# Designing a minibinder against a bacterial carrier domain

The target, a bacterial carrier domain-containing protein, presents a mixed surface: valine, isoleucine, leucine and proline side chains lie among small polar groups and several acids. A binder has to cover the nonpolar parts without stranding charges or hydrogen-bonding groups away from water. The starting design is a helical minibinder of 89 residues. All structures and binding outcomes here are computed, not measured.

Target sequence: MEELLEILNEVKPGVDFANDTDLVGHGILDSITMVTLVLELNDAFDIEITPVDIVPENFKTVQTIYDMIQRLSDD

Starting binder sequence: SRKMAIRLIIYVLELAHAAAKRMGEPPNSEEFIKELKDLLRRFVKKLKKKNAGDKEFQKNLDEVLEEALKLLDEVSLETAIEILKKEAQ

The binder meets the target through helix 1, helix 2 and the loop between them. Each candidate is built on and compared with the current lead, initially the starting design. Target residues are always identified as such; all others belong to the binder.

## 1. T79D

T79 sits in helix 4 and has no steady contact with the target. Replacing it with aspartate is predicted to make little difference, so the substitution is not kept. D79 also stays out of the interface, which probably explains why the added charge is tolerated.

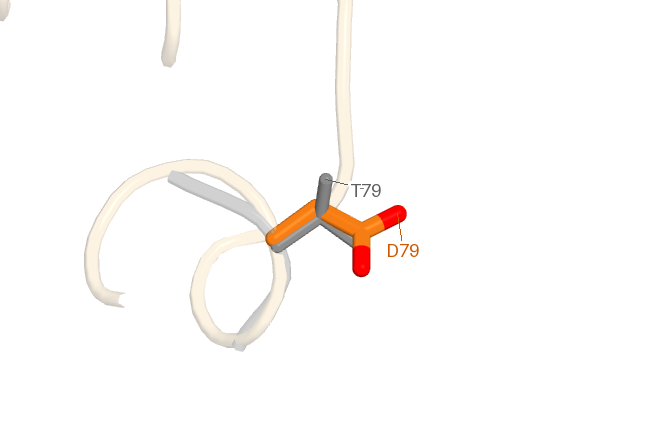
T79D is shown with no target residue near enough to draw; close-ups color the old side chain gray, the new one orange and target residues blue. The close-ups each come from a single predicted structure, whose polar contacts are dashed; the text follows the consensus of the predictions, so the two can differ.

## 2. A18L

In helix 1, A18 rests against target P51. Leucine here is expected to hurt binding and is dropped. L18 reaches target I54 as well as P51, but L15 loses contact with target T50. The extra bulk may disturb how its neighbor sits.

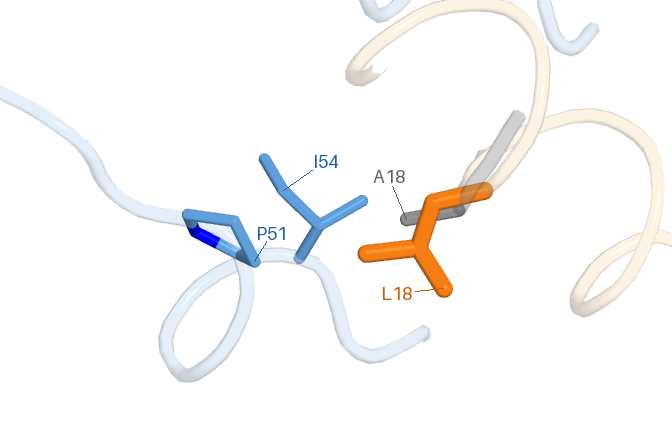
A18L is shown with target P51 and I54.

## 3. Y11W+F32W+R42L

Y11, in helix 1, lies against target E48 and hydrogen-bonds to target N42 and the backbone of target I49. In helix 2, F32 contacts target I32, while R42 grazes target T36.

The predicted effect is negative, and the current lead stands. W11 trades the tyrosine's contacts for packing against target L39, W32 adds a hydrogen bond to target S31, and L42 remains peripheral. L15 and A18 also lose some packing. Removing the tyrosine hydroxyl is a plausible cost, though it is not tested separately.

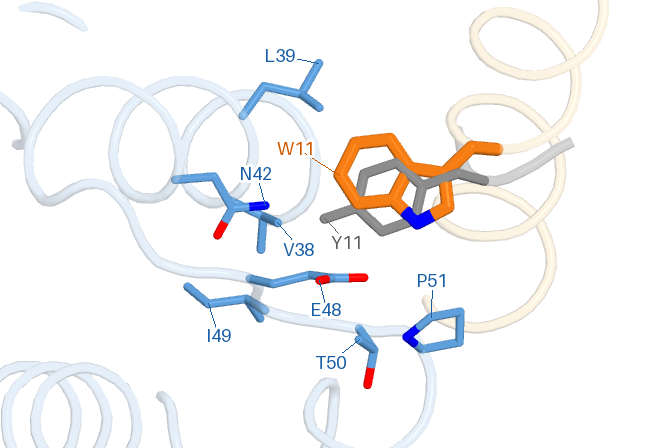
Y11W is shown with target V38, L39, N42, E48, I49, T50 and P51.

## 4. L15E+R42E+K46E

L15, in helix 1, nestles among target V35, V38, T50, P51 and I54. In helix 2, R42 skims target T36, and K46 forms salt bridges with target E40 and D43.

This combination is computed to be strongly unfavorable and is discarded. No reliable binding arrangement emerges, so there are no new contacts to read. Chemistry suggests two problems: a carboxylate in a nonpolar patch, and another facing the acids that lysine had paired with.

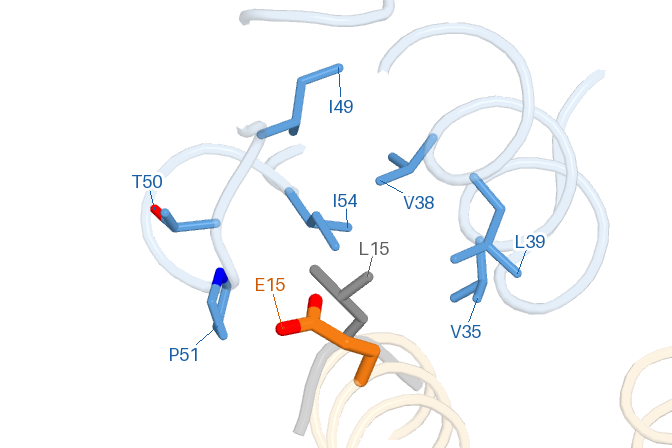
L15E is shown with target V35, V38, L39, I49, T50, P51 and I54.

## 5. V12Q

V12, in helix 1, leans on target L39. Glutamine is expected to hurt, so valine stays. Q12 only brushes target V35 and L39, while K46 picks up contact with the latter. A polar amide is probably a poorer neighbor for these hydrocarbon side chains.

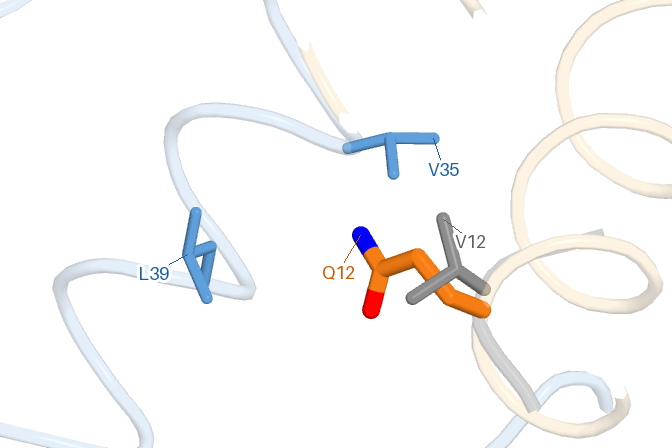
V12Q is shown with target V35 and L39.

## 6. A19S+E35K+L36W

A19, in helix 1, sits against target S31. In helix 2, E35 contacts target I32, which L36 only just reaches.

Together the substitutions have a negative predicted effect, and none is kept. S19 adds a hydrogen bond to the backbone of target S31, K35 stays on target I32, and W36 lies against both. These contacts do not explain the setback.

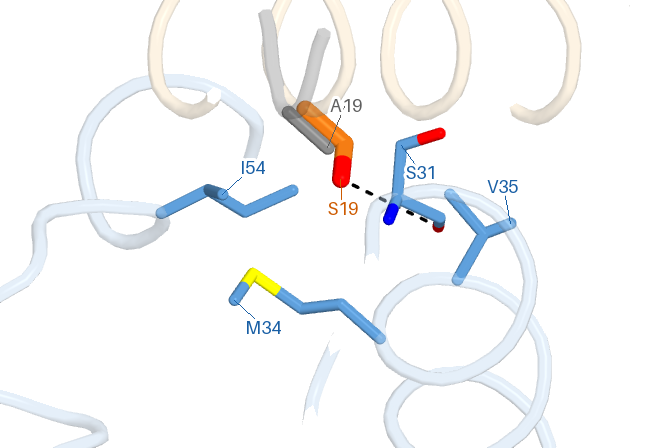
A19S is shown with target S31, M34, V35 and I54.

## 7. R22A+E35R+L47Q

R22, in helix 1, makes only glancing contact with target I54, V55 and P56. In helix 2, E35 rests on target I32, and L47 has no lasting target contact.

The set is computed to be favorable and becomes the current lead. A22 settles against target I54 and P56, while R35 keeps target I32 and forms a salt bridge with target D30. A18 gains target I54 and A19 gains target M34, although V12 loses target L39. Removing a long, charged side chain may let helix 1 sit closer, and the charge reversal at 35 may contribute, but the credit cannot be divided.

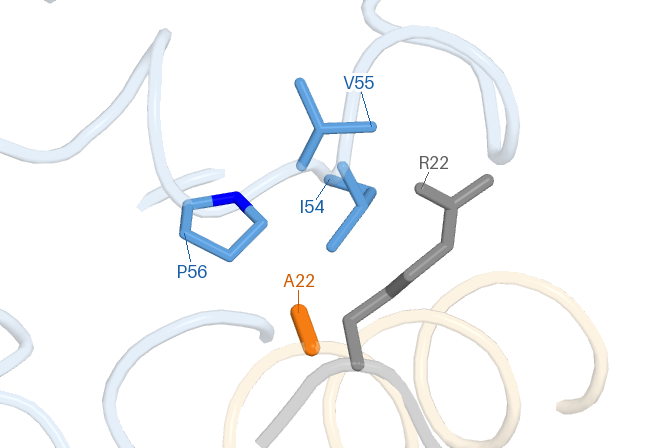
R22A is shown with target I54, V55 and P56.

## 8. L15F+A19V+L36K

L15 occupies the patch formed by target V35, V38, T50, P51 and I54. A19 contacts target S31 and M34, and L36 grazes target I32.

These changes are expected to hurt considerably and are rejected. F15 exchanges target V35 for target L39, V19 touches target S31, V35 and I54, and K36 lies on target I32. Both A18 and A22 lose target I54, suggesting that the larger side chains may prop helix 1 away from the surface.

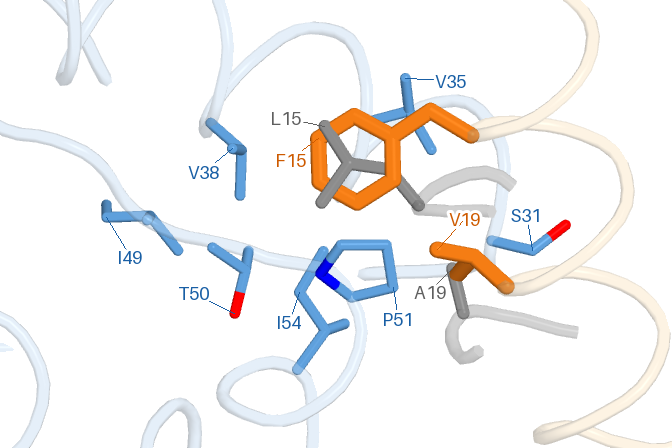
L15F and A19V are shown with target S31, V35, V38, I49, T50, P51 and I54.

## 9. E87Q

E87, in helix 4, makes no steady target contact. Neutralizing it leaves predicted binding essentially unchanged, and the current lead remains. Q87 is likewise clear of the target, so this charge probably matters little to recognition.

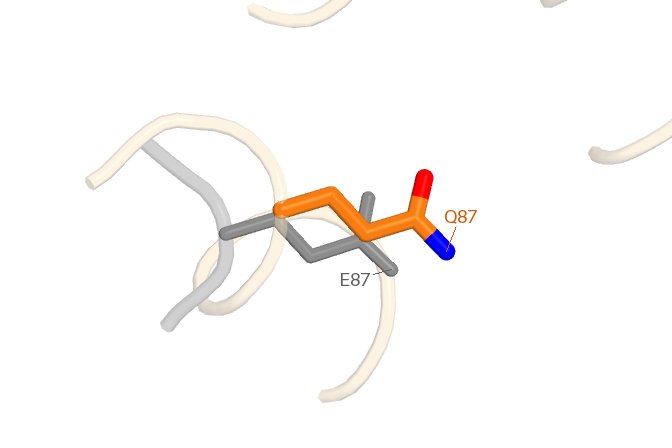
E87Q is shown with no target residue close enough to draw.

## 10. F43M

F43, in helix 2, covers target L39. The predicted effect of methionine is neutral, and phenylalanine is retained. M43 reaches the same leucine, suggesting that a flexible nonpolar chain serves about as well as a ring.

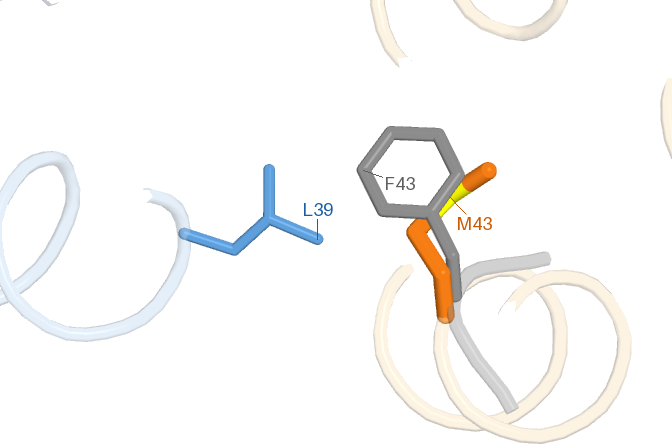
F43M is shown with target L39.

## 11. E14D+L15Y+A22V

All these positions lie in helix 1. E14 brushes target P51, L15 fills the patch between target V35 and I54, and A22 contacts target I54 and P56.

The predicted effect is strongly negative, so nothing carries forward. D14 loses touch with the target, and V22 shifts to target V55 and P56. Y15 keeps leucine's partners, adds target L39 and hydrogen-bonds to the backbone of target I49. Meanwhile, Y11 loses its own bond to that backbone, along with its contacts to target N42 and E48. The new tyrosine may be displacing the existing one.

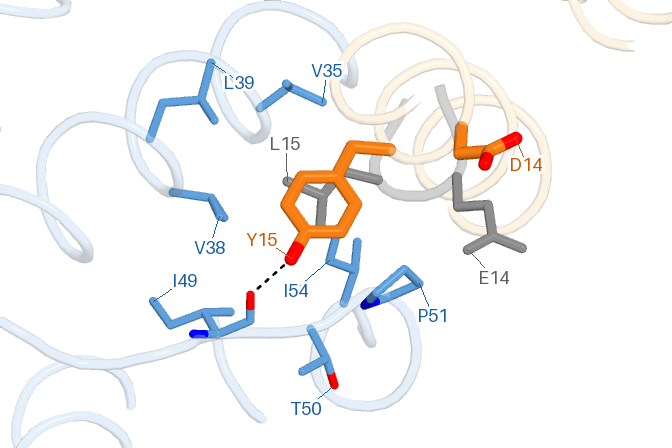
L15Y and E14D are shown with target V35, V38, L39, I49, T50, P51 and I54.

## 12. R35H

R35 pairs with target D30 and lies against target I32. Histidine is expected neither to help nor to hurt, and arginine stays. H35 preserves the packing without the salt bridge. That ion pair therefore seems dispensable, and is unlikely to be the whole explanation for candidate 7.

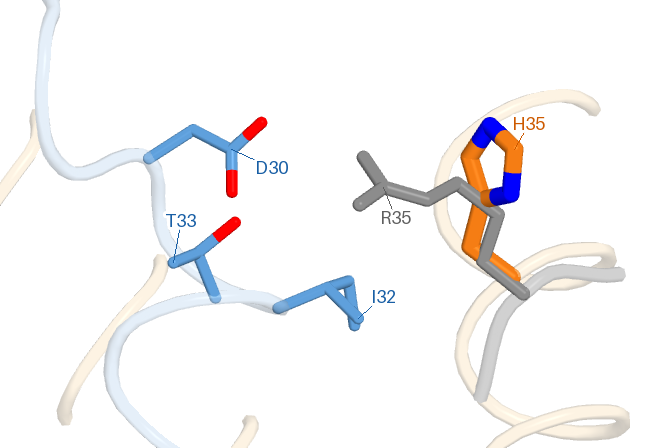
R35H is shown with target D30, I32 and T33.

## 13. L15E

This substitution now appears alone, replacing the leucine that contacts target V35, V38, T50, P51 and I54. It is computed to be unfavorable and is not adopted. E15 retains these partners except target V38, but burying a carboxylate among them probably carries a desolvation cost. The setback is smaller than in candidate 4, hinting that the other glutamates added to that penalty, although the current lead has changed since then.

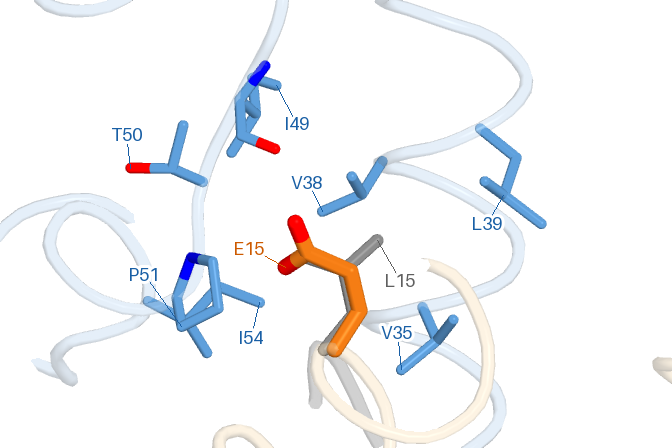
L15E is shown with target V35, V38, L39, I49, T50, P51 and I54.

## 14. A16D+A22F+L39G

In helix 1, A16 skims target V35, and A22 rests on target I54 and P56. The binder's L39, in helix 2, contacts target I32 and V35.

The combination is expected to hurt badly and is set aside. F22 spreads across target V24, M34, I54, V55, P56 and F59, but D16 brings a charge against target V35, and G39 offers no steady contact. Glycine also tends to destabilize helices. Any of these changes could contribute, so the ring cannot be judged on its own.

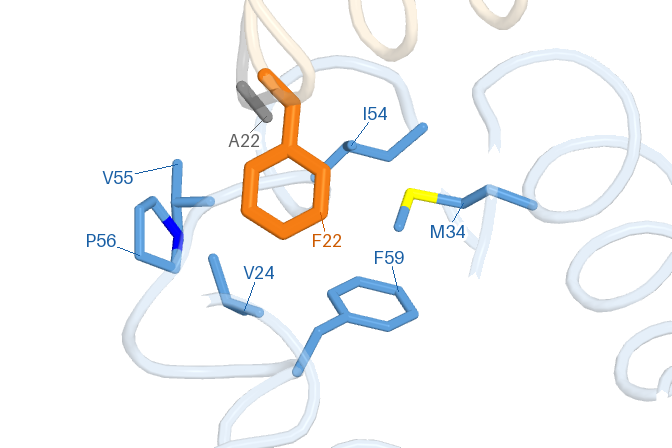
A22F is shown with target V24, M34, I54, V55, P56 and F59.

## 15. E14F+A20S+M23F

Along helix 1, E14 lightly touches target P51 and A20 grazes target S31. M23 lies against target V24, D30, S31 and M34.

This candidate is computed to be unfavorable, leaving the current lead in place. F14 presses on target P51, S20 remains marginal, and F23 adds target L29 to methionine's partners. The loop residue E25 loses its packing against target S31. Crowding near the loop is possible, but the contacts give no clear cause.

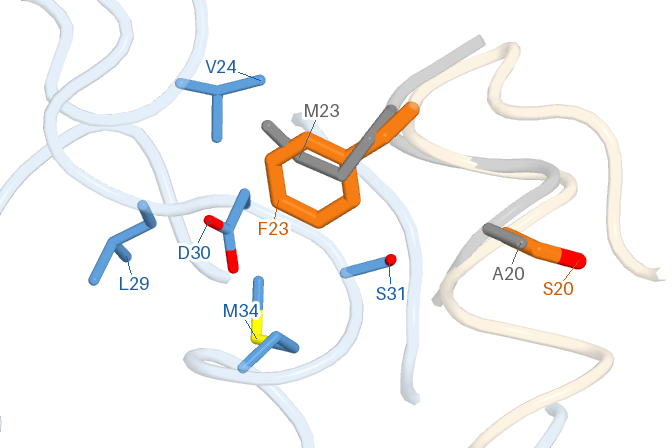
M23F and A20S are shown with target V24, L29, D30, S31 and M34.

## 16. A19E

A19 fits against target S31 and M34. Glutamate has a large negative predicted effect and is rejected. E19 extends to target I54, while A18 and A22 lose that residue and L15 loses target V38. The position seems to have little room, and burying a charge probably adds to the cost. Serine and valine here also appeared in unfavorable candidates, though alongside other changes.

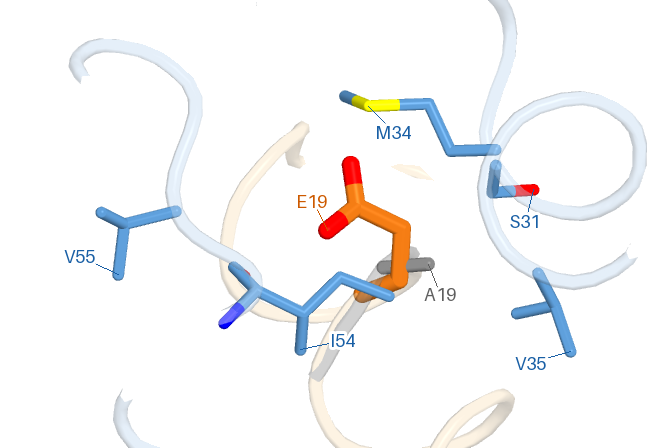
A19E is shown with target S31, M34, V35, I54 and V55.

## 17. L39V

The binder's L39 contacts target I32 and V35. Shortening it to valine is computed to be about neutral, so leucine remains. V39 only brushes target I32, V35, T36 and L39, and R35 gains a hydrogen bond to target T33. Tight packing at this position appears less critical than its nonpolar surroundings suggest.

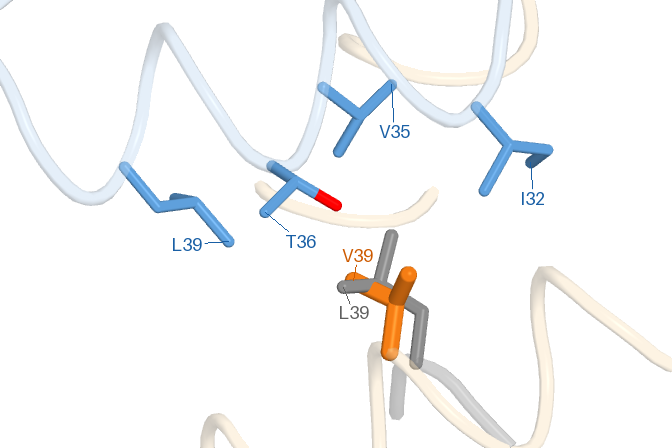
L39V is shown with target I32, V35, T36 and L39.

## 18. M23A

M23 reaches from helix 1 to target V24, D30, S31 and M34. Alanine is expected to help, and this candidate becomes the current lead. A23 only grazes those residues, while F32 gains contact with target S31. Y11 loses target E48, and E25 comes near the like charge of target D30, so the contacts alone do not explain the gain. Methionine may have crowded this spot or been costly to immobilize.

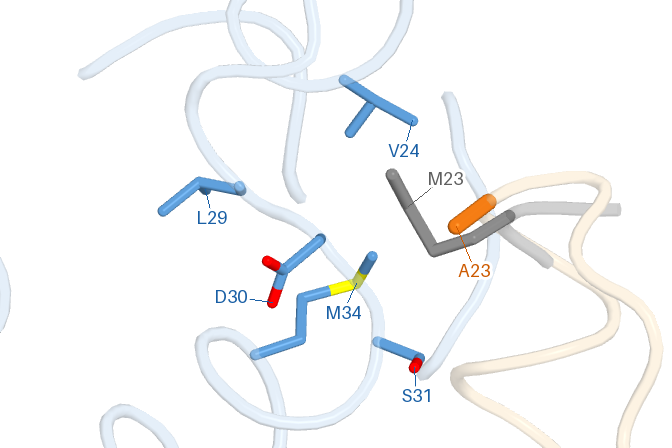
M23A is shown with target V24, L29, D30, S31 and M34.

## 19. A19T+A22W+E25A

A19 contacts target S31 and M34, and A22 now lies against target M34, I54, V55 and P56. In the loop, E25 hydrogen-bonds to the side chain and backbone of target S31 while sitting close to target D30.

The set is computed to be highly unfavorable and is not kept. T19 hydrogen-bonds to target S31, and W22 reaches target V24 and F59 and bonds to the backbone of target I54. A25 gives up glutamate's hydrogen bonds, and L15 loses target T50. Added bulk on helix 1 and a weakened loop contact are both plausible causes.

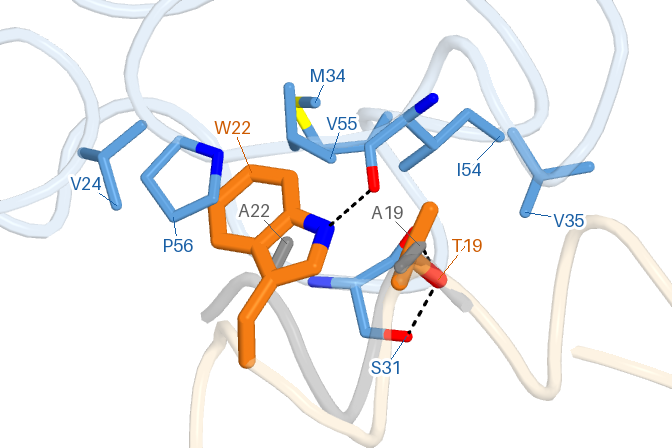
A22W and A19T are shown with target V24, S31, M34, V35, I54, V55 and P56.

## The final design

The best design is candidate 18, which carries R22A+M23A+E35R+L47Q. It is predicted to bind far better than the starting design, with a confidently modelled interface.

Final binder sequence: SRKMAIRLIIYVLELAHAAAKAAGEPPNSEEFIKRLKDLLRRFVKKQKKKNAGDKEFQKNLDEVLEEALKLLDEVSLETAIEILKKEAQ

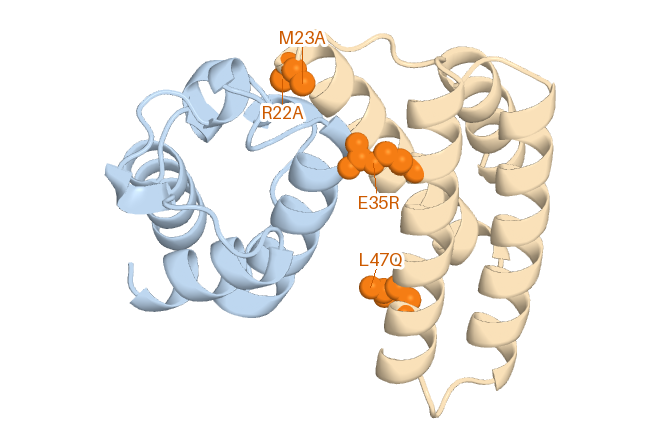
The final complex shows the target in pale blue, the binder in pale orange and side chains that differ from the start as orange spheres.

## What this target wants from a binder

The predictions favor a helix 1 that lies close to the target, with leucine at 15 in the patch formed by target V35, V38, T50, P51 and I54, and alanines at 18, 19, 22 and 23. Single substitutions support leucine over glutamate at 15, small side chains at 18, 19 and 23, and valine over glutamine at 12. The evidence at 22 comes only from combinations.

The favored design also keeps polar partners around this patch: Y11 for target N42 and the I49 backbone, E25 for target S31, and K46 and K50 for the acidic area at target E40 and D43. None of these is tested alone. Helix 2 appears more forgiving. It covers target I32, V35 and L39 with F32, L36, L39 and F43, and tolerates valine at 39, methionine at 43 or histidine in place of R35.

Above all, the predictions argue against acids at 15 and 19 and against extra bulk on the contact face of helix 1, even when a larger side chain touches more of the target.